Designing a minibinder for Early nodulin-like protein 19

The binder covers a patch of strands and neighboring loops on Early nodulin-like protein 19 from Arabidopsis thaliana, where aromatic and aliphatic side chains lie among positively charged ones. All structures and binding effects here are computed, not measured.

Target sequence: KKYLVGDKKFWNPNINYTLWAQGKHFYVGDWLYFVFYRDQHNILEVNKADYEKCISNRPIRNYTRGAGRDIVPLYETRRYYLLDGRGGCVQGMKLDVLVETPPPPPPFTPPPPAQ

Starting 94-residue binder: QRFSPAEAERKYREGMARLRFMLSQPDATPEERALVEDYADKIESHRDMRMILASDDGEDSEELKQGTFRDVQQTLREARALYNEFYRRIRARQ

Co-folded model of the target and the binder:
């Protein structure tokens, strides 16, 4: 499933991304996408301690490619901590998401062969 | 003009061919390696935006989709400029 982070508010300061994420379930194979004016912001993955302090000078990964349309694919079952490293984090531009394994499908029994 | 999955795939394949050429050049300078890395980022950005446009589920506004398409075109122009600068440098040292 594709998630537009912030919906119509996109990736901007002074938006509550915890509220945006509330009630959503993120599974392995889902992906987030971020929309912003090019070069105004970035999208960095950081560890929990850096996320809480808005420290951005040692990111785990930089997802920003420069177009202002960037993707974070959610390949692993863990918590991701994402923030803007261009000053936006202290203005609320940060998001943590817990990625889960999807529930297994219900059991399926094939129909018996036709007679 | 408008998004075409076939044209986008062709552009991606052309971009990858240029990247393979750049990676095959011996004795790259630090500046030339930076051009290759920037180029690779542009190709990946194009792939990501192609995925966004191809995955349209009707929730994205027309303005957002048109902006993404314009950004695809800009990214391809930037990639071409990076490739042309790399090629110019290779030629200059022969």
């Amino acid at each position: 499933k594709k998630y537009l982070v912030g919906d119509k508010k996109f990736w901007n300061p002074n938006i509550n991304y915890t509220l945006w994420a509330q009630g959503k379930h993120f599974y392995v194979g889902d992906w987030l996408y971020f929309v912003f004016y090019r070069d105004q912001h970035n999208i960095l993955e950081v560890n929990k301690a850096d996320y809480e302090k808005c420290i951005s000078n040692r990111p785990i990964r930089n997802y920003t490619r420069g177009a202002g349309r960037d993707i974070v694919p959610l390949y692993e079952t863990r918590r991701y901590y994402l923030l803007d490293g261009r000053g936006g984090c202290v203005q609320g531009m940060k998001l943590d998401v817990l990625v889960e394994t999807p529930p297994p499908p219900p059991p399926f029994t094939p129909p018996p062969p036709a007679q | 003009q408008r998004f075409s999955p076939a044209e986008a795939e062709r552009k991606y394949r052309e971009g990858m061919a240029r990247l393979r050429f750049m990676l095959s050049q011996p004795d790259a300078t630090p500046e030339e390696r930076a051009l290759v890395e920037d180029y690779a980022d542009k190709i990946e950005s194009h792939r990501d935006m192609r995925m966004i446009l191809a995955s349209d589920d009707g929730e994205d506004s027309e303005e957002l989709k048109q902006g993404t398409f314009r950004d695809v075109q800009q990214t391809l122009r930037e990639a071409r400029a990076l490739y042309n600068e790399f090629y110019r440098r290779i030629r200059a040292r022969q």

On binder helix 2, I52 nestles among target W31, Y33, R69 and I71, while M49 meets target A67 and R69. Binder D60, in the following loop, pairs with target K2. On helix 3, L64 rests against target F10 and V35, and acidic side chains reach target R69 and R38. This design is the current lead until a trial improves on it, and only improvements are carried forward.

Trial 1, S to W at position 45 with T to E at position 68, is predicted to be damaging. Binder S45 lay against target R65, and T68 hydrogen bonded to target R69. The mutant has no reliable placement, so crowding by tryptophan is only a guess.

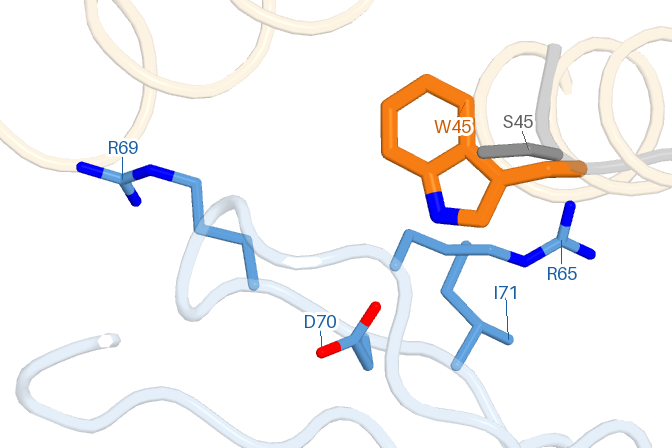
S to W at position 45, with the old binder overlaid on the new pose, the old side chain gray, the new orange, and target R65, R69, D70 and I71 blue. These views use one predicted model apiece and draw its polar contacts as dashes; a bond that most other predictions lack is treated as absent in the text.

Trial 2 combines D to Q at position 41 with I to V at position 52 and underperforms in silico. It removes the charge that paired with target R65 and shortens the side chain among target W31, Y33 and I71. Either could matter, and no dependable pose emerges.

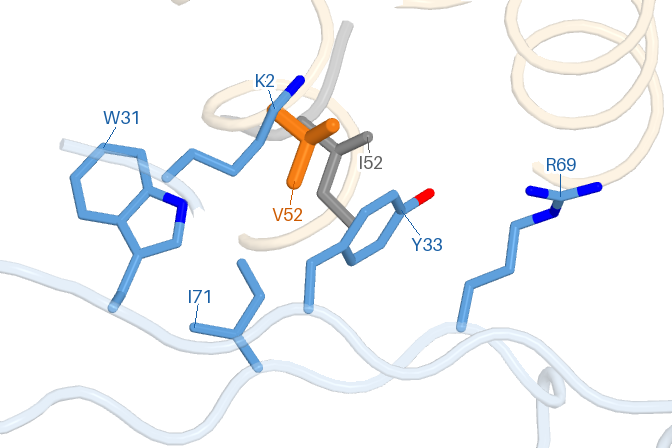
I to V at position 52, with target W31, Y33 and I71.

Trial 3, S to F at position 55 with T to E at position 68, is predicted to be neutral. Binder F55 touches target K2 and W31 but loses serine's hydrogen bond. Binder E68 forms a salt bridge to target R69 and hydrogen bonds to Y33. Its acceptance here casts suspicion on the tryptophan in trial 1.

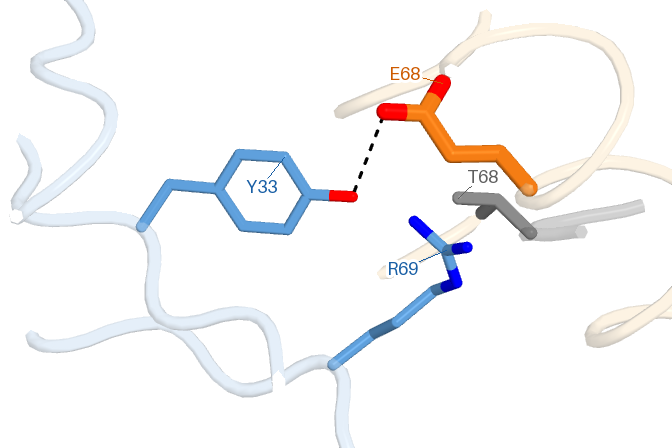
T to E at position 68, beside target Y33 and R69.

Trial 4, D to N at position 48, is predicted to be beneficial and becomes the current lead. Both side chains touch target I71, and binder S45 gains a hydrogen bond to the backbone of target R65. Asparagine keeps the size but drops the charge, which may suit a spot near hydrophobic I71 and acidic D70 of the target.

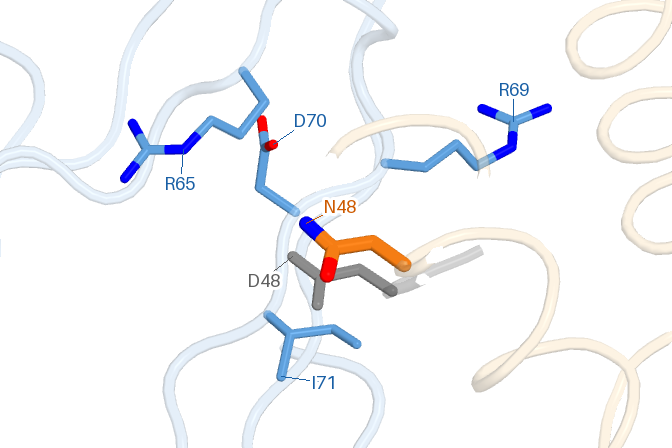
D to N at position 48, near target D70 and I71.

Trial 5, L to F at position 64 with Q to E at position 74, is strongly disfavored by the calculation. Binder L64 fitted against target F10 and V35, whereas Q74 only grazed target R38. The bulkier ring seems the likelier problem, but the mutant cannot be placed confidently.

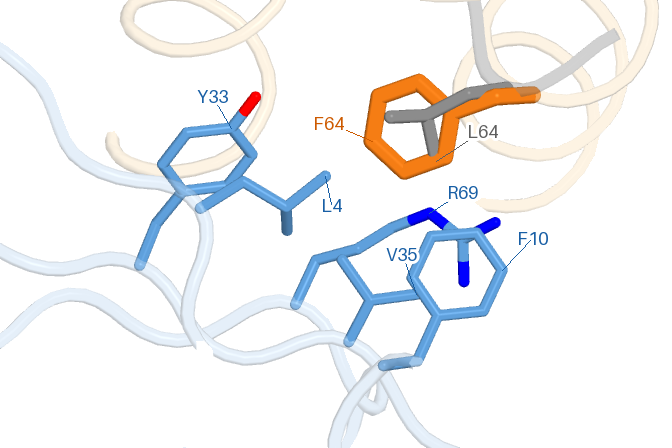
L to F at position 64, with target F10 and V35.

Trial 6, Q to A at position 74, is predicted to be tolerated, with no gain. Alanine gives up the faint contact with target R38, suggesting that glutamine adds little, although new salt bridges elsewhere could be compensating.

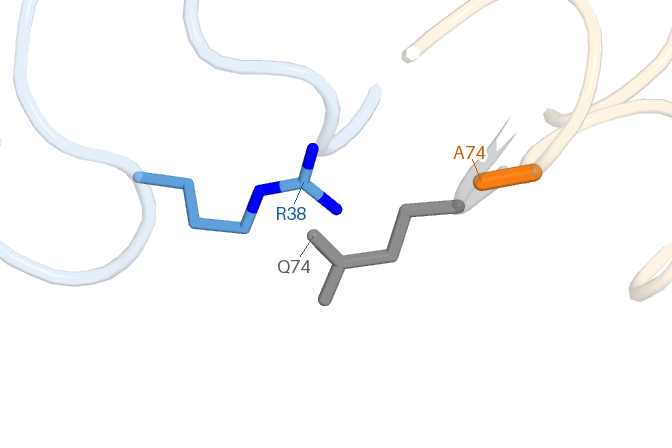
Q to A at position 74, near target R38.

Trial 7 pairs S to D at position 55 with Q to A at position 74 and is predicted to be neutral. Binder A74 again makes no lasting contact. D55 stays against target W31 and makes a backbone hydrogen bond to target K2, but its charge finds no salt bridge.

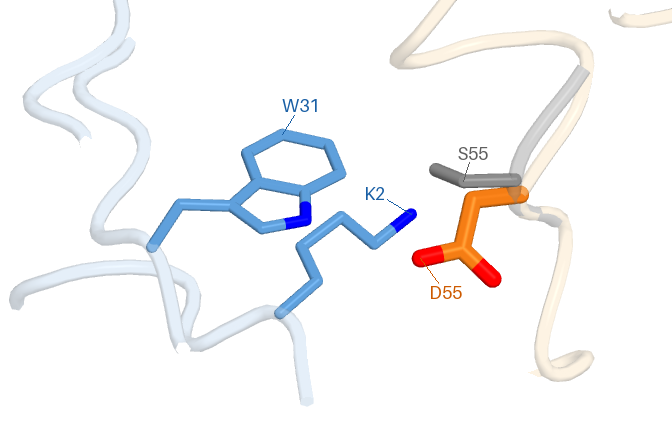
S to D at position 55, beside target K2 and W31.

Trial 8, M to F at position 51 with D to L at position 60, is less likely to bind, by the model. Binder M51 touched target I71, and D60 made a hydrogen bond to target Y33 that a leucine side chain cannot supply. Without a trustworthy pose, that loss is just one possible cause.

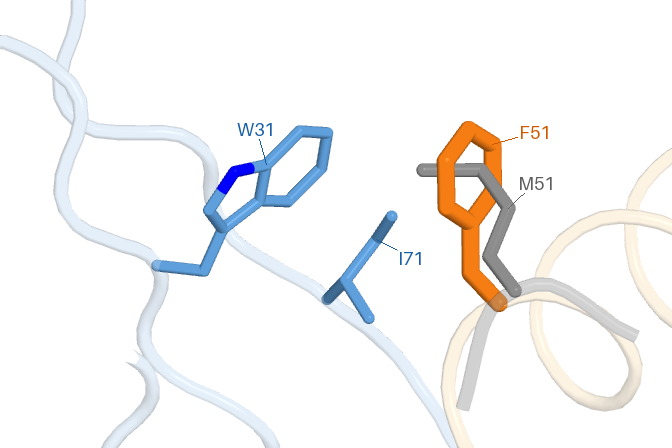
M to F at position 51, with target W31 and I71.

Trial 9, E to W at position 44 with M to V at position 51, roughly matches the current lead in silico. Binder W44 still lies against target R65, without glutamate's salt bridge, while V51 touches target W31 as well as I71. The changes may offset each other, or both may be minor.

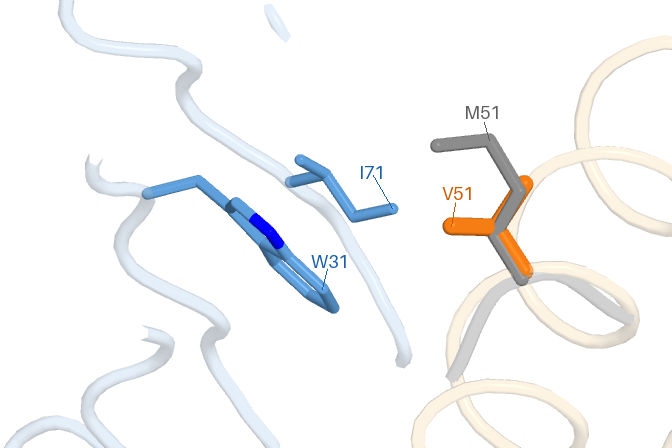
M to V at position 51, with target W31 and I71.

In trial 10, D to E at position 60 and T to V at position 75 are predicted to be neutral. Binder position 60 trades its hydrogen bond to target Y33 for a salt bridge to K2, plausibly an even exchange. Position 75 only skims target R38 and A67 either way.

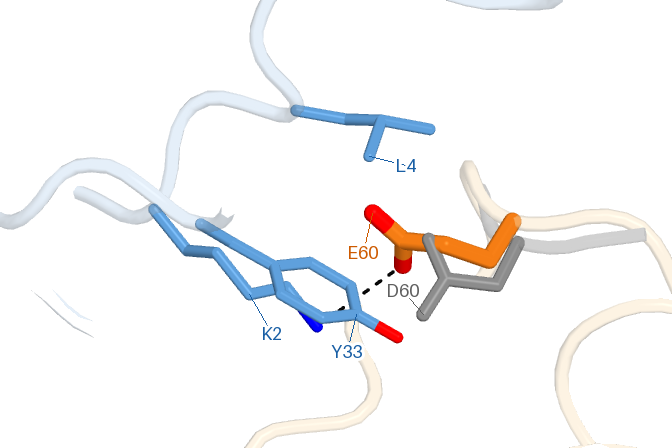
D to E at position 60, near target K2 and Y33.

Trial 11, D to N at position 41 with L to F at position 64, is predicted to be deleterious. Binder N41 settles against target R65, while binder E44 and S45 lose their polar bonds to it. F64 keeps target V35 but exchanges F10 for R69. Both trials with this phenylalanine lose, suggesting leucine fits better, though neither isolates it.

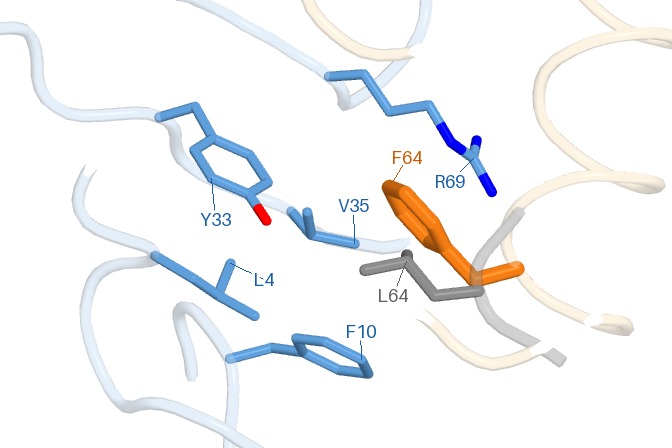
L to F at position 64, with target F10, V35 and R69.

Trial 12, E to Y at position 44 with I to V at position 52, is predicted to be severely damaging. Binder E44 paired with target R65, and I52 contacted target Y33, R69 and I71; the mutant has no reliable pose. Since position 44 accepted an aromatic ring in trial 9, suspicion falls on valine, which may underfill its site.

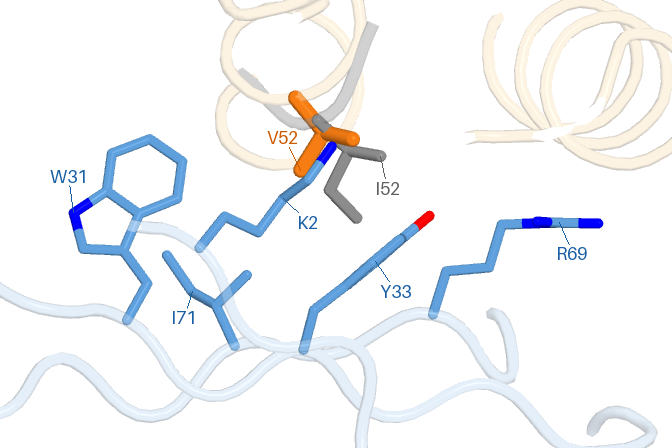
I to V at position 52, with target Y33, R69 and I71.

Trial 13, N to F at position 48 with Q to R at position 74, is predicted to be tolerated but no better. Binder F48 spreads from target I71 onto R65 and D70, while R74 brings positive charge close to target R38. Repulsion may cancel the added packing.

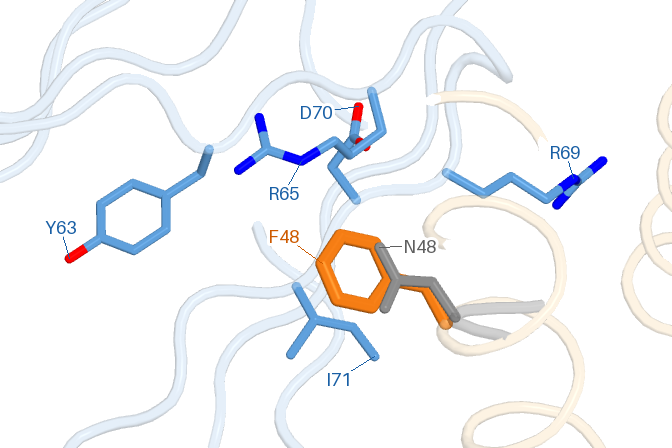
N to F at position 48, with target R65, D70 and I71.

Trial 14, D to N at position 41 with S to A at position 45, is favored by the calculation, and both mutations join the current lead. Position 41 still only brushes target R65. Binder A45 gives up serine's hydrogen bond for light contact with target R65 and A67. These contacts do not explain the gain.

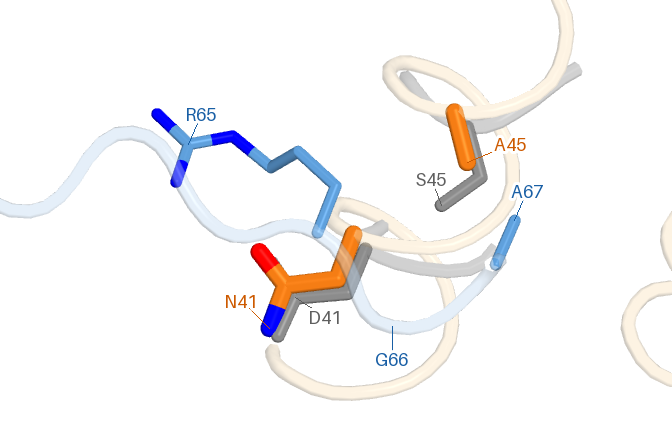
S to A at position 45 and D to N at position 41, near target R65, G66 and A67.

Trial 15, N to Q at position 48 with T to A at position 75, underperforms in silico. Binder Q48 still touches target I71, A75 loses a faint contact with target A67, and S55 leaves target W31. New polar bonds appear elsewhere, so the cause is unclear.

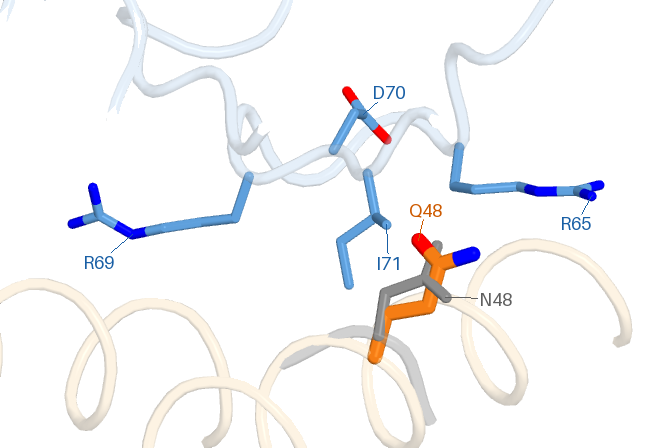
N to Q at position 48, near target D70 and I71.

Trial 16, D to E at position 71 with E to T at position 78, is predicted to be advantageous and becomes the current lead. Previously, binder D71 paired with target R69 and binder E78 with target R38. Now E71 takes over R38, and T78 makes no steady contact. Glutamate's extra reach may help, but the two mutations are not separated.

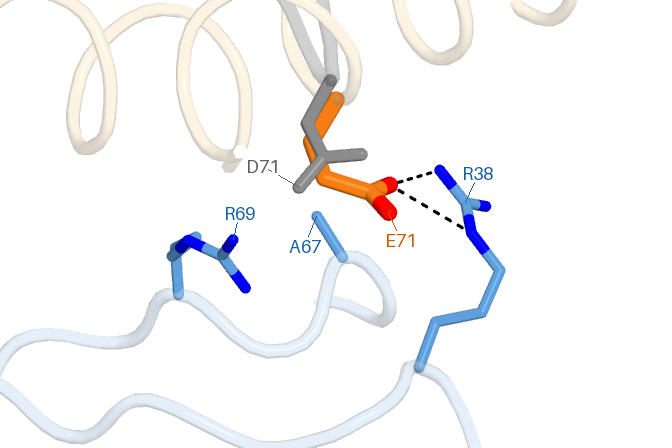
D to E at position 71, with target R38 and R69.

Trial 17, N to D at position 41, is predicted to be neutral, so asparagine stays. Aspartate sits more closely against target R65, while binder hydrogen bonds to target K2 and Y33 disappear. The harmless reversal hints that A45 mattered more in trial 14, although the background has since changed.

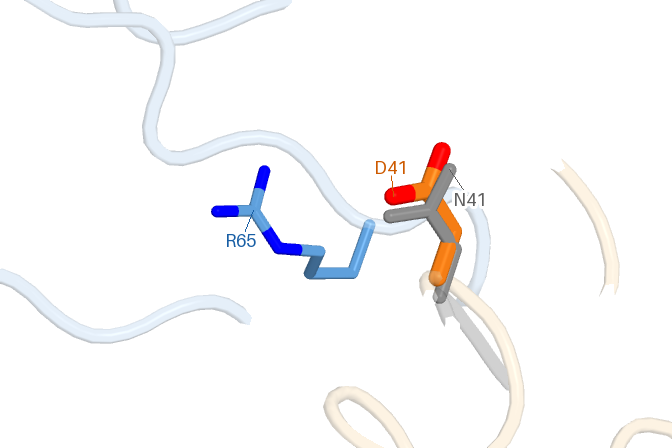
N to D at position 41, beside target R65.

The best design carries D to N at positions 41 and 48, S to A at position 45, D to E at position 71 and E to T at position 78. It far outperforms the start in silico, with moderate confidence in its modelled interface.

Final sequence: QRFSPAEAERKYREGMARLRFMLSQPDATPEERALVEDYANKIEAHRNMRMILASDDGEDSEELKQGTFREVQQTLRTARALYNEFYRRIRARQ

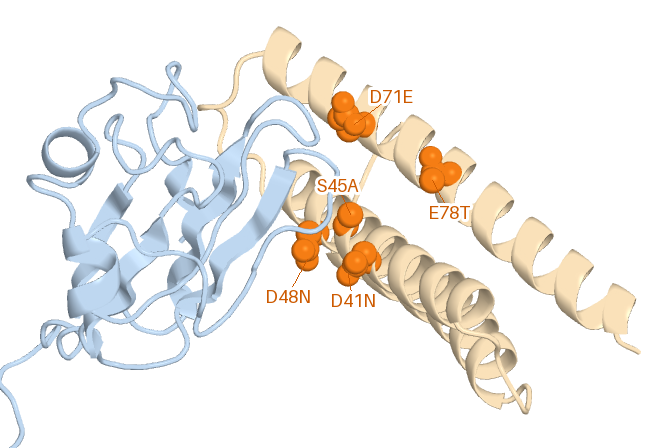
The final complex, with the target pale blue, the binder pale orange and side chains that differ from the start as orange spheres.

Against this target, the predictions favor keeping binder I52 among target W31, Y33, R69 and I71, and binder L64 against target F10 and V35. Binder M49, never varied, covers target A67 and R69, and T68 hydrogen bonds to that arginine. Acidic side chains suit binder position 60, facing target K2 and Y33, and position 71, where glutamate reaches target R38 when combined with T78. The calculation prefers uncharged asparagine to aspartate at position 48, and probably a small alanine at 45.

Binder positions 55 and 74 appear permissive. The predictions argue most consistently against valine at 52 and phenylalanine at 64, and more tentatively against tryptophan at 45 or leucine at 60, though each was only tested alongside another mutation.